# Fitting a minibinder to a pyruvate dehydrogenase acetyltransferase

The surface covered by the binder is a patch of strands and loops, where exposed hydrophobic side chains lie among charged ones. It belongs to the bacterial dihydrolipoyllysine-residue acetyltransferase component of the pyruvate dehydrogenase complex. Every structure and binding outcome here comes from computer prediction, and none is measured experimentally.

Target sequence: MTKEITLPRLGETMEEGKISKWIIKEGDSFARGQIIAEIETDKTTVELPALEDGTLKKIVAPEGQDTKVGEVIALVE

Starting binder, 76 residues: MSREEVIRFLRSLSDSDRRFLEMNALRVIRNGGEADAVLFWNFMQEIMRKYGYDVSDETAVQRFETMIEIFRELNQ

The binder meets the target with helices 2 and 3. Each mutant carries one or more swaps in the binder and is compared with the baseline, the best design so far.

## The charged ends of the interface

Problem: What happens with E34Q and I47E, both in helix 3?

Solution: Predicted binding is reduced. In the baseline, binder E34 rests against target G11, hydrogen-bonds to the backbone of target E12 and forms a salt bridge with target K43. Binder I47 only grazes target R32. Glutamine lacks the charge for that bridge, which may matter, but the mutant cannot be placed reliably and neither swap is tested alone.

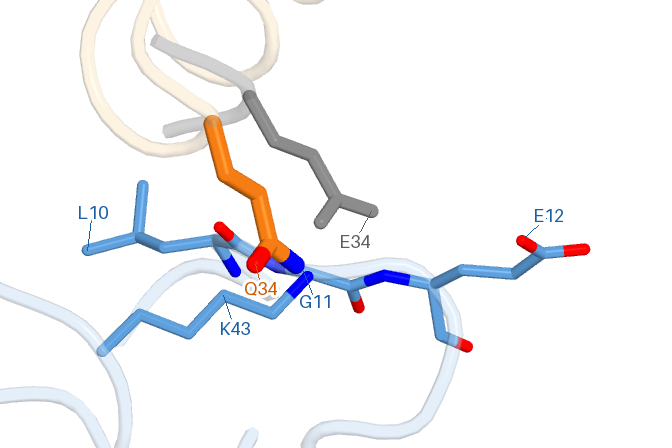
E34Q overlaid on the baseline pose near target G11, E12 and K43, with the old side chain gray, the new one orange and target residues blue. In every panel, a dashed line is a polar contact in that particular model; the text goes by what most predictions agree on, which may be fewer bonds.

Problem: How does the binder fare with D17E and F20Y in helix 2, plus E34R?

Solution: Predicted binding is greatly reduced, and the pose is uncertain. In the baseline, binder D17 pairs with target R32, while binder F20 lies across target R32, G33, A50 and L51. The first two swaps are chemically mild, but E34R puts a positive charge beside target K43. Repulsion is a plausible, unproven cause.

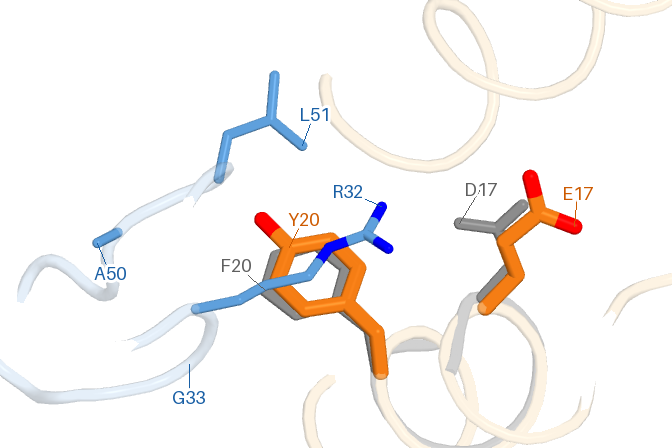
F20Y and D17E overlaid on the baseline pose, with target R32, G33, A50 and L51.

Problem: What if F20Y is combined with E34L and V38M in helix 3?

Solution: Predicted binding is essentially unchanged, so the starting design remains the baseline. Binder Y20 keeps the ring's contacts and adds hydrogen bonding to the backbone of target P49 and A50. Binder M38 touches target R9, L10 and G11, where valine meets only L10. Binder L34 still touches target G11 but loses glutamate's hydrogen bond and salt bridge. Gains and losses may cancel.

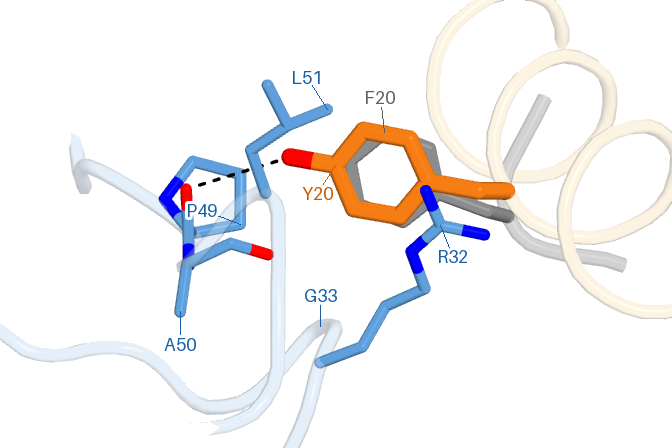
F20Y with target R32, G33, P49, A50 and L51.

## Around the loop bearing target L10

Problem: What does N42V, in helix 3, do on its own?

Solution: It reduces predicted binding and leaves the binder's placement in doubt. Binder N42 only brushes target P8 and R9, so its contacts explain little. Valine is nonpolar and branches close to the backbone, which may suit this helical edge poorly.

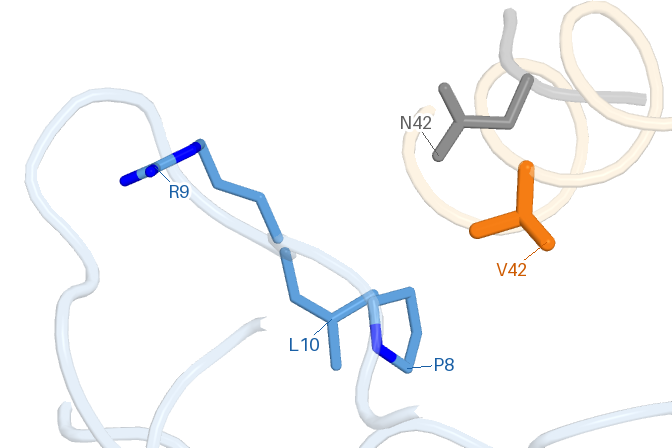
N42V with target P8, R9 and L10.

Problem: What follows from A35Y, also in helix 3?

Solution: Predicted binding is reduced, and no dependable pose emerges. Binder A35 nestles against target L10 and V46. A tyrosine ring probably needs more room than that spot offers.

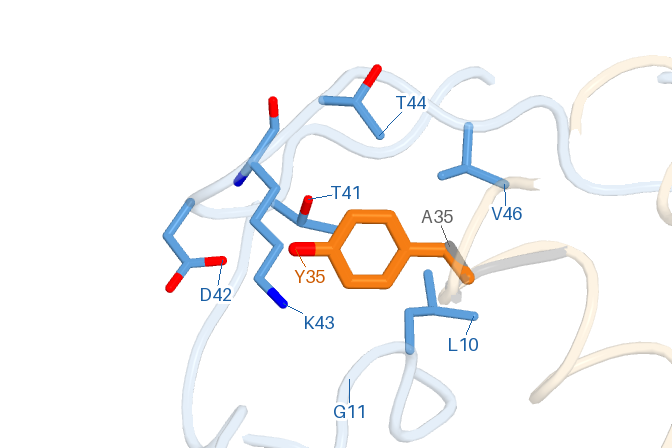
A35Y overlaid on the baseline pose, with target L10, K43, T44 and V46.

Problem: How does V38M perform alone?

Solution: Predicted binding is improved, and this mutant becomes the baseline. Methionine extends the contact from target L10 to R9 and G11, probably because its long, flexible chain can follow the loop. Binder S16, already hydrogen-bonded to target R32, now bonds through its backbone too. This result suggests that F20Y and E34L together offset the benefit of V38M earlier.

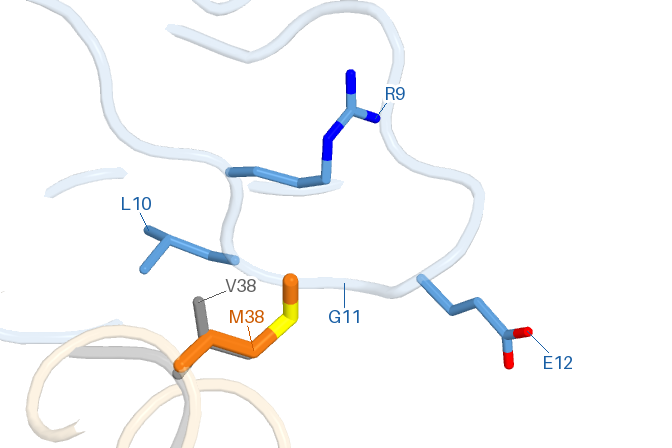
V38M with target R9, L10, G11 and E12.

Problem: What comes of N24W in helix 2, with M38I and I47M?

Solution: The trio greatly reduces predicted binding, and the complex is poorly defined. In the baseline, binder N24 skims target P49, and binder I47 skims target R32 and L51. Isoleucine may lack methionine's reach along target R9 to G11, and tryptophan may crowd target P49, but the effects cannot be separated.

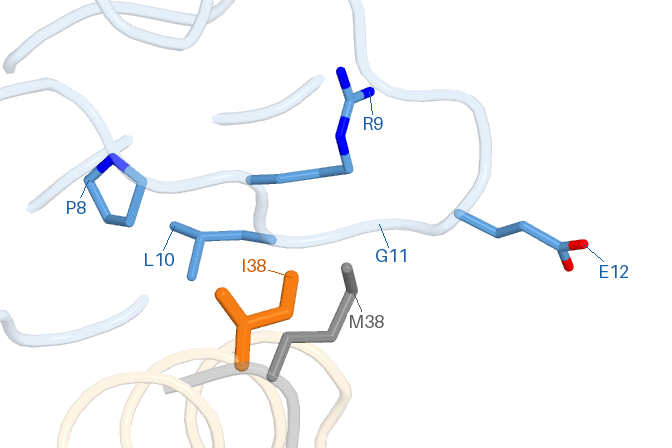
M38I overlaid on the baseline pose, with the target loop from P8 to E12.

## The edge of the interface and beyond

Problem: Does D57E, in helix 4, make a difference?

Solution: The swap leaves predicted binding about the same and is not kept. Neither residue makes lasting contact with the target, and the negative charge is preserved.

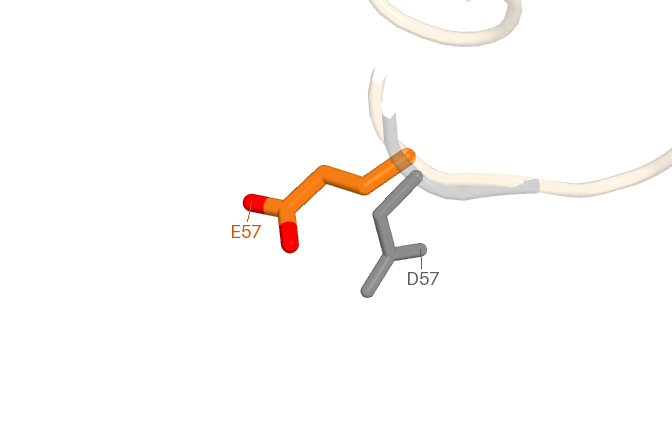
D57E, with no target residue close enough to draw.

Problem: What is the effect of D36H, in helix 3?

Solution: Predicted binding is improved, and H36 joins M38 in the baseline. Aspartate hardly reaches target V46, whereas histidine settles against it. A largely neutral ring is probably a better neighbor for valine than a carboxylate is. Binder R27 also gains contact with target P49, and binder E34 with target E12.

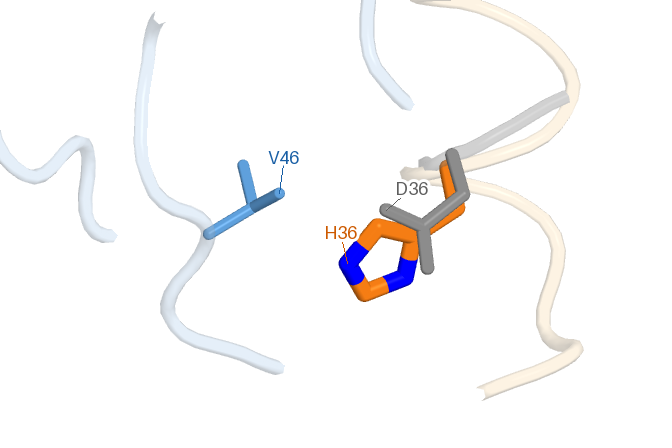
D36H with target V46.

## Contacts with target R32, V46 and L51

Problem: What happens when S16P, in helix 2, accompanies A35L and F43M in helix 3?

Solution: Predicted binding is sharply reduced, with no trustworthy pose. Proline has no hydroxyl to replace that of binder S16, which hydrogen-bonds to target R32. Leucine adds bulk where binder A35 meets target V46. Methionine replaces the ring of binder F43, which covers target P49 and L51. Any of these could contribute.

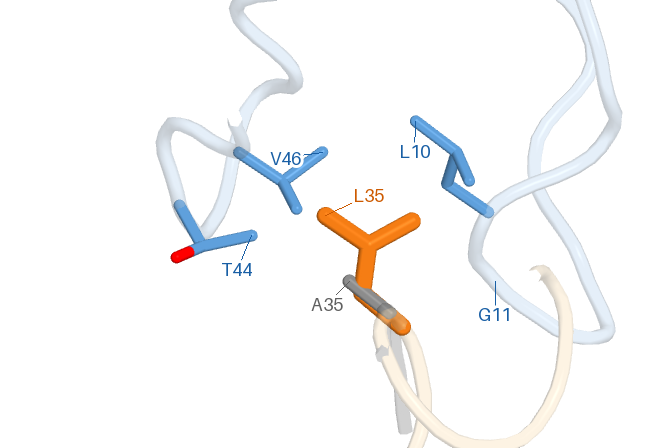
A35L overlaid on the baseline pose, with target L10, G11, T44 and V46.

Problem: How do S16E and A35Y behave together?

Solution: They greatly reduce predicted binding, and the binder's position is again unclear. A35Y is unfavorable alone on the starting design, so crowding near target V46 is a likely factor. Glutamate might pair with target R32, but its effect in place of serine's hydrogen bonds is not isolated.

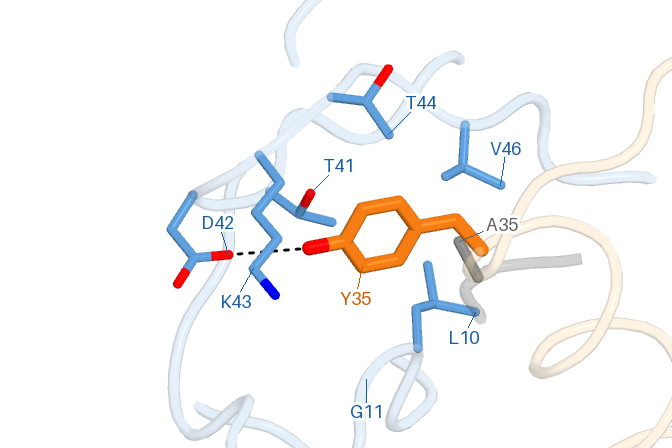
A35Y with target L10, K43, T44 and V46.

Problem: What do S16D, F20M and N24I, all in helix 2, produce?

Solution: Predicted binding is greatly reduced. Binder D16 trades serine's hydrogen bonds to target R32 for contact and a salt bridge. Binder M20 touches target P49 instead of A50, and binder I24 loses asparagine's slight contact with P49. Binder R27 gains a salt bridge with target E47 but loses its hydrogen bond to that residue's backbone and its contact with P49. Binder M38 slips off target E12. New salt bridges do not guarantee a better prediction; the serine and the flat ring may simply fit better.

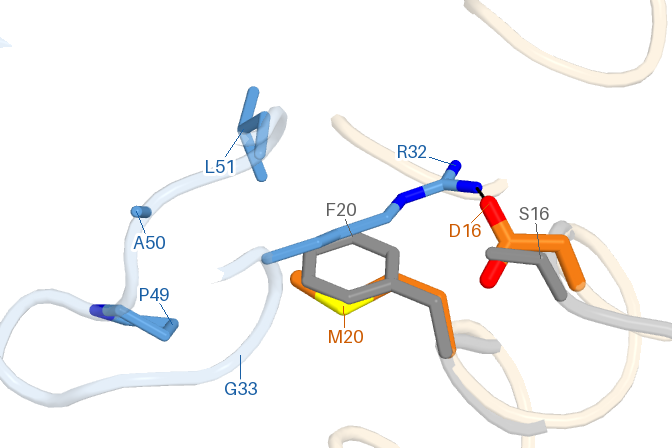
F20M and S16D with target R32, G33, P49, A50 and L51.

Problem: What about F43W and I47V, in helix 3?

Solution: Here predicted binding is much reduced. Binder W43 reaches target L48 as well as P49 and L51, while binder V47, like isoleucine, just grazes target R32. However, binder S16 loses its backbone hydrogen bond to R32, and binder E46 leaves target L51. The larger ring may nudge the helices out of place, though I47V could share the responsibility.

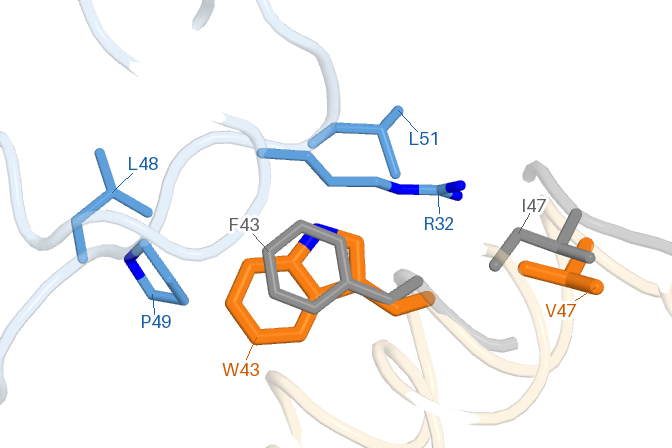
F43W and I47V with target R32, L48, P49 and L51.

## The supporting scaffold and the interface rim

Problem: What results from M1P at the binder's N-terminus and V61K in helix 4?

Solution: Predicted binding is improved, and both swaps are carried forward. Neither position holds a steady contact with the target, before or after. Binder R27 gains a salt bridge with target E47 and gives up contact with target P49. The contacts do not explain how these swaps help.

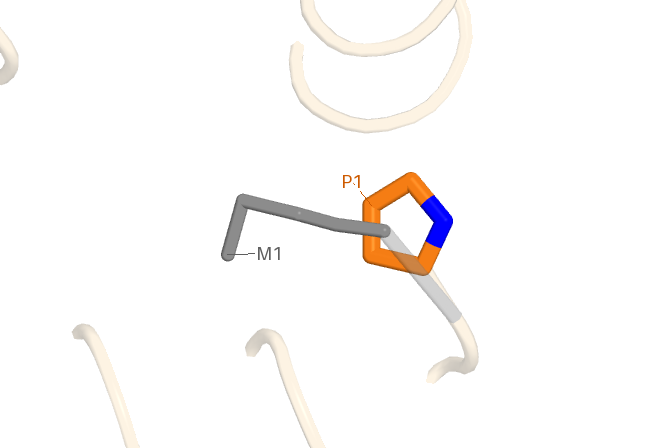
M1P, with no target residue close enough to draw.

Problem: How does the design respond to I7E in helix 1, N24Q in helix 2 and F64A in helix 4?

Solution: Together they improve predicted binding, and all enter the baseline. Binder Q24 lies against target P49, which the shorter asparagine only skims. Binder positions 7 and 64 stay clear of the target. Elsewhere, binder I47 gains contact with target L51, binder M23 and A35 lose contact with target G33 and V46 respectively, and binder D17 approaches the like-charged target E52. Glutamine's reach is an appealing explanation, but the other swaps may act through the fold.

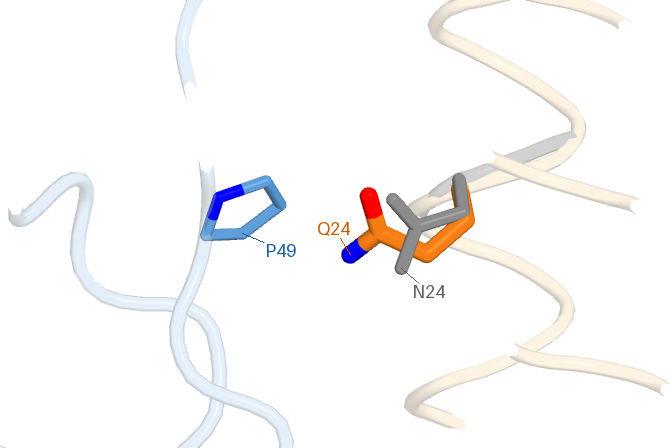
N24Q with target P49.

Problem: What does M38E do in helix 3?

Solution: With this swap predicted binding is reduced, so methionine stays. Binder M38 spans target R9 to E12, while glutamate touches only L10 and G11, although binder A35 regains target V46. A carboxylate probably sits poorly against leucine and near the acidic target E12.

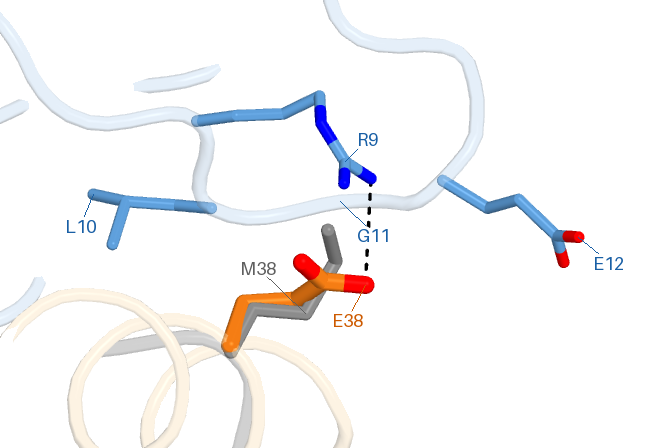
M38E with target R9, L10, G11 and E12.

## What this target wants from a binder

The best design carries M1P, I7E, N24Q, D36H, V38M, V61K and F64A. Its predicted binding is greatly improved over the start, and its interface is modelled with confidence.

Final binder: PSREEVERFLRSLSDSDRRFLEMQALRVIRNGGEAHAMLFWNFMQEIMRKYGYDVSDETAKQRAETMIEIFRELNQ

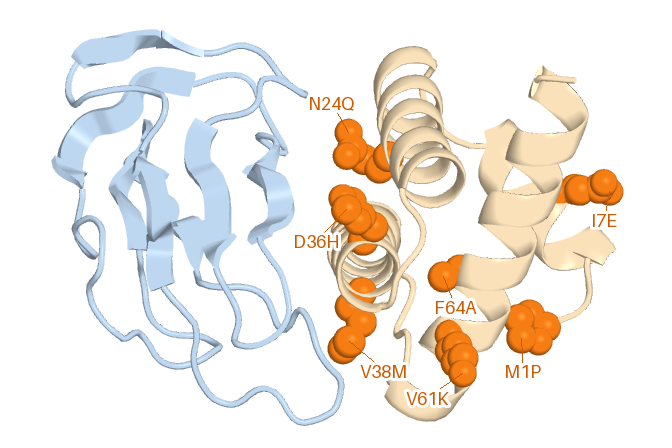
The final complex, with the target pale blue, the binder pale orange and side chains that differ from the start as orange spheres.

The predictions favor a long, flexible, nonpolar side chain at binder position 38, along target R9 to E12, and histidine at binder position 36, against target V46. Each is supported by a single swap. Binder L39 covers target P8 and L10, while binder F20, F43 and I47 gather around target L51. Binder Q24 meets target P49, though its benefit is not isolated.

The best prediction also retains polar partners around this core: binder S16 and D17 for target R32, binder R27 for target E47, and binder E34 for target K43.

The predictions argue against tyrosine in place of the small binder A35, valine at binder position 42 and glutamate at binder position 38. More tentatively, since these swaps come only in groups, they discourage a positive charge at binder position 34, tryptophan at binder position 24 or 43, and replacing binder S16.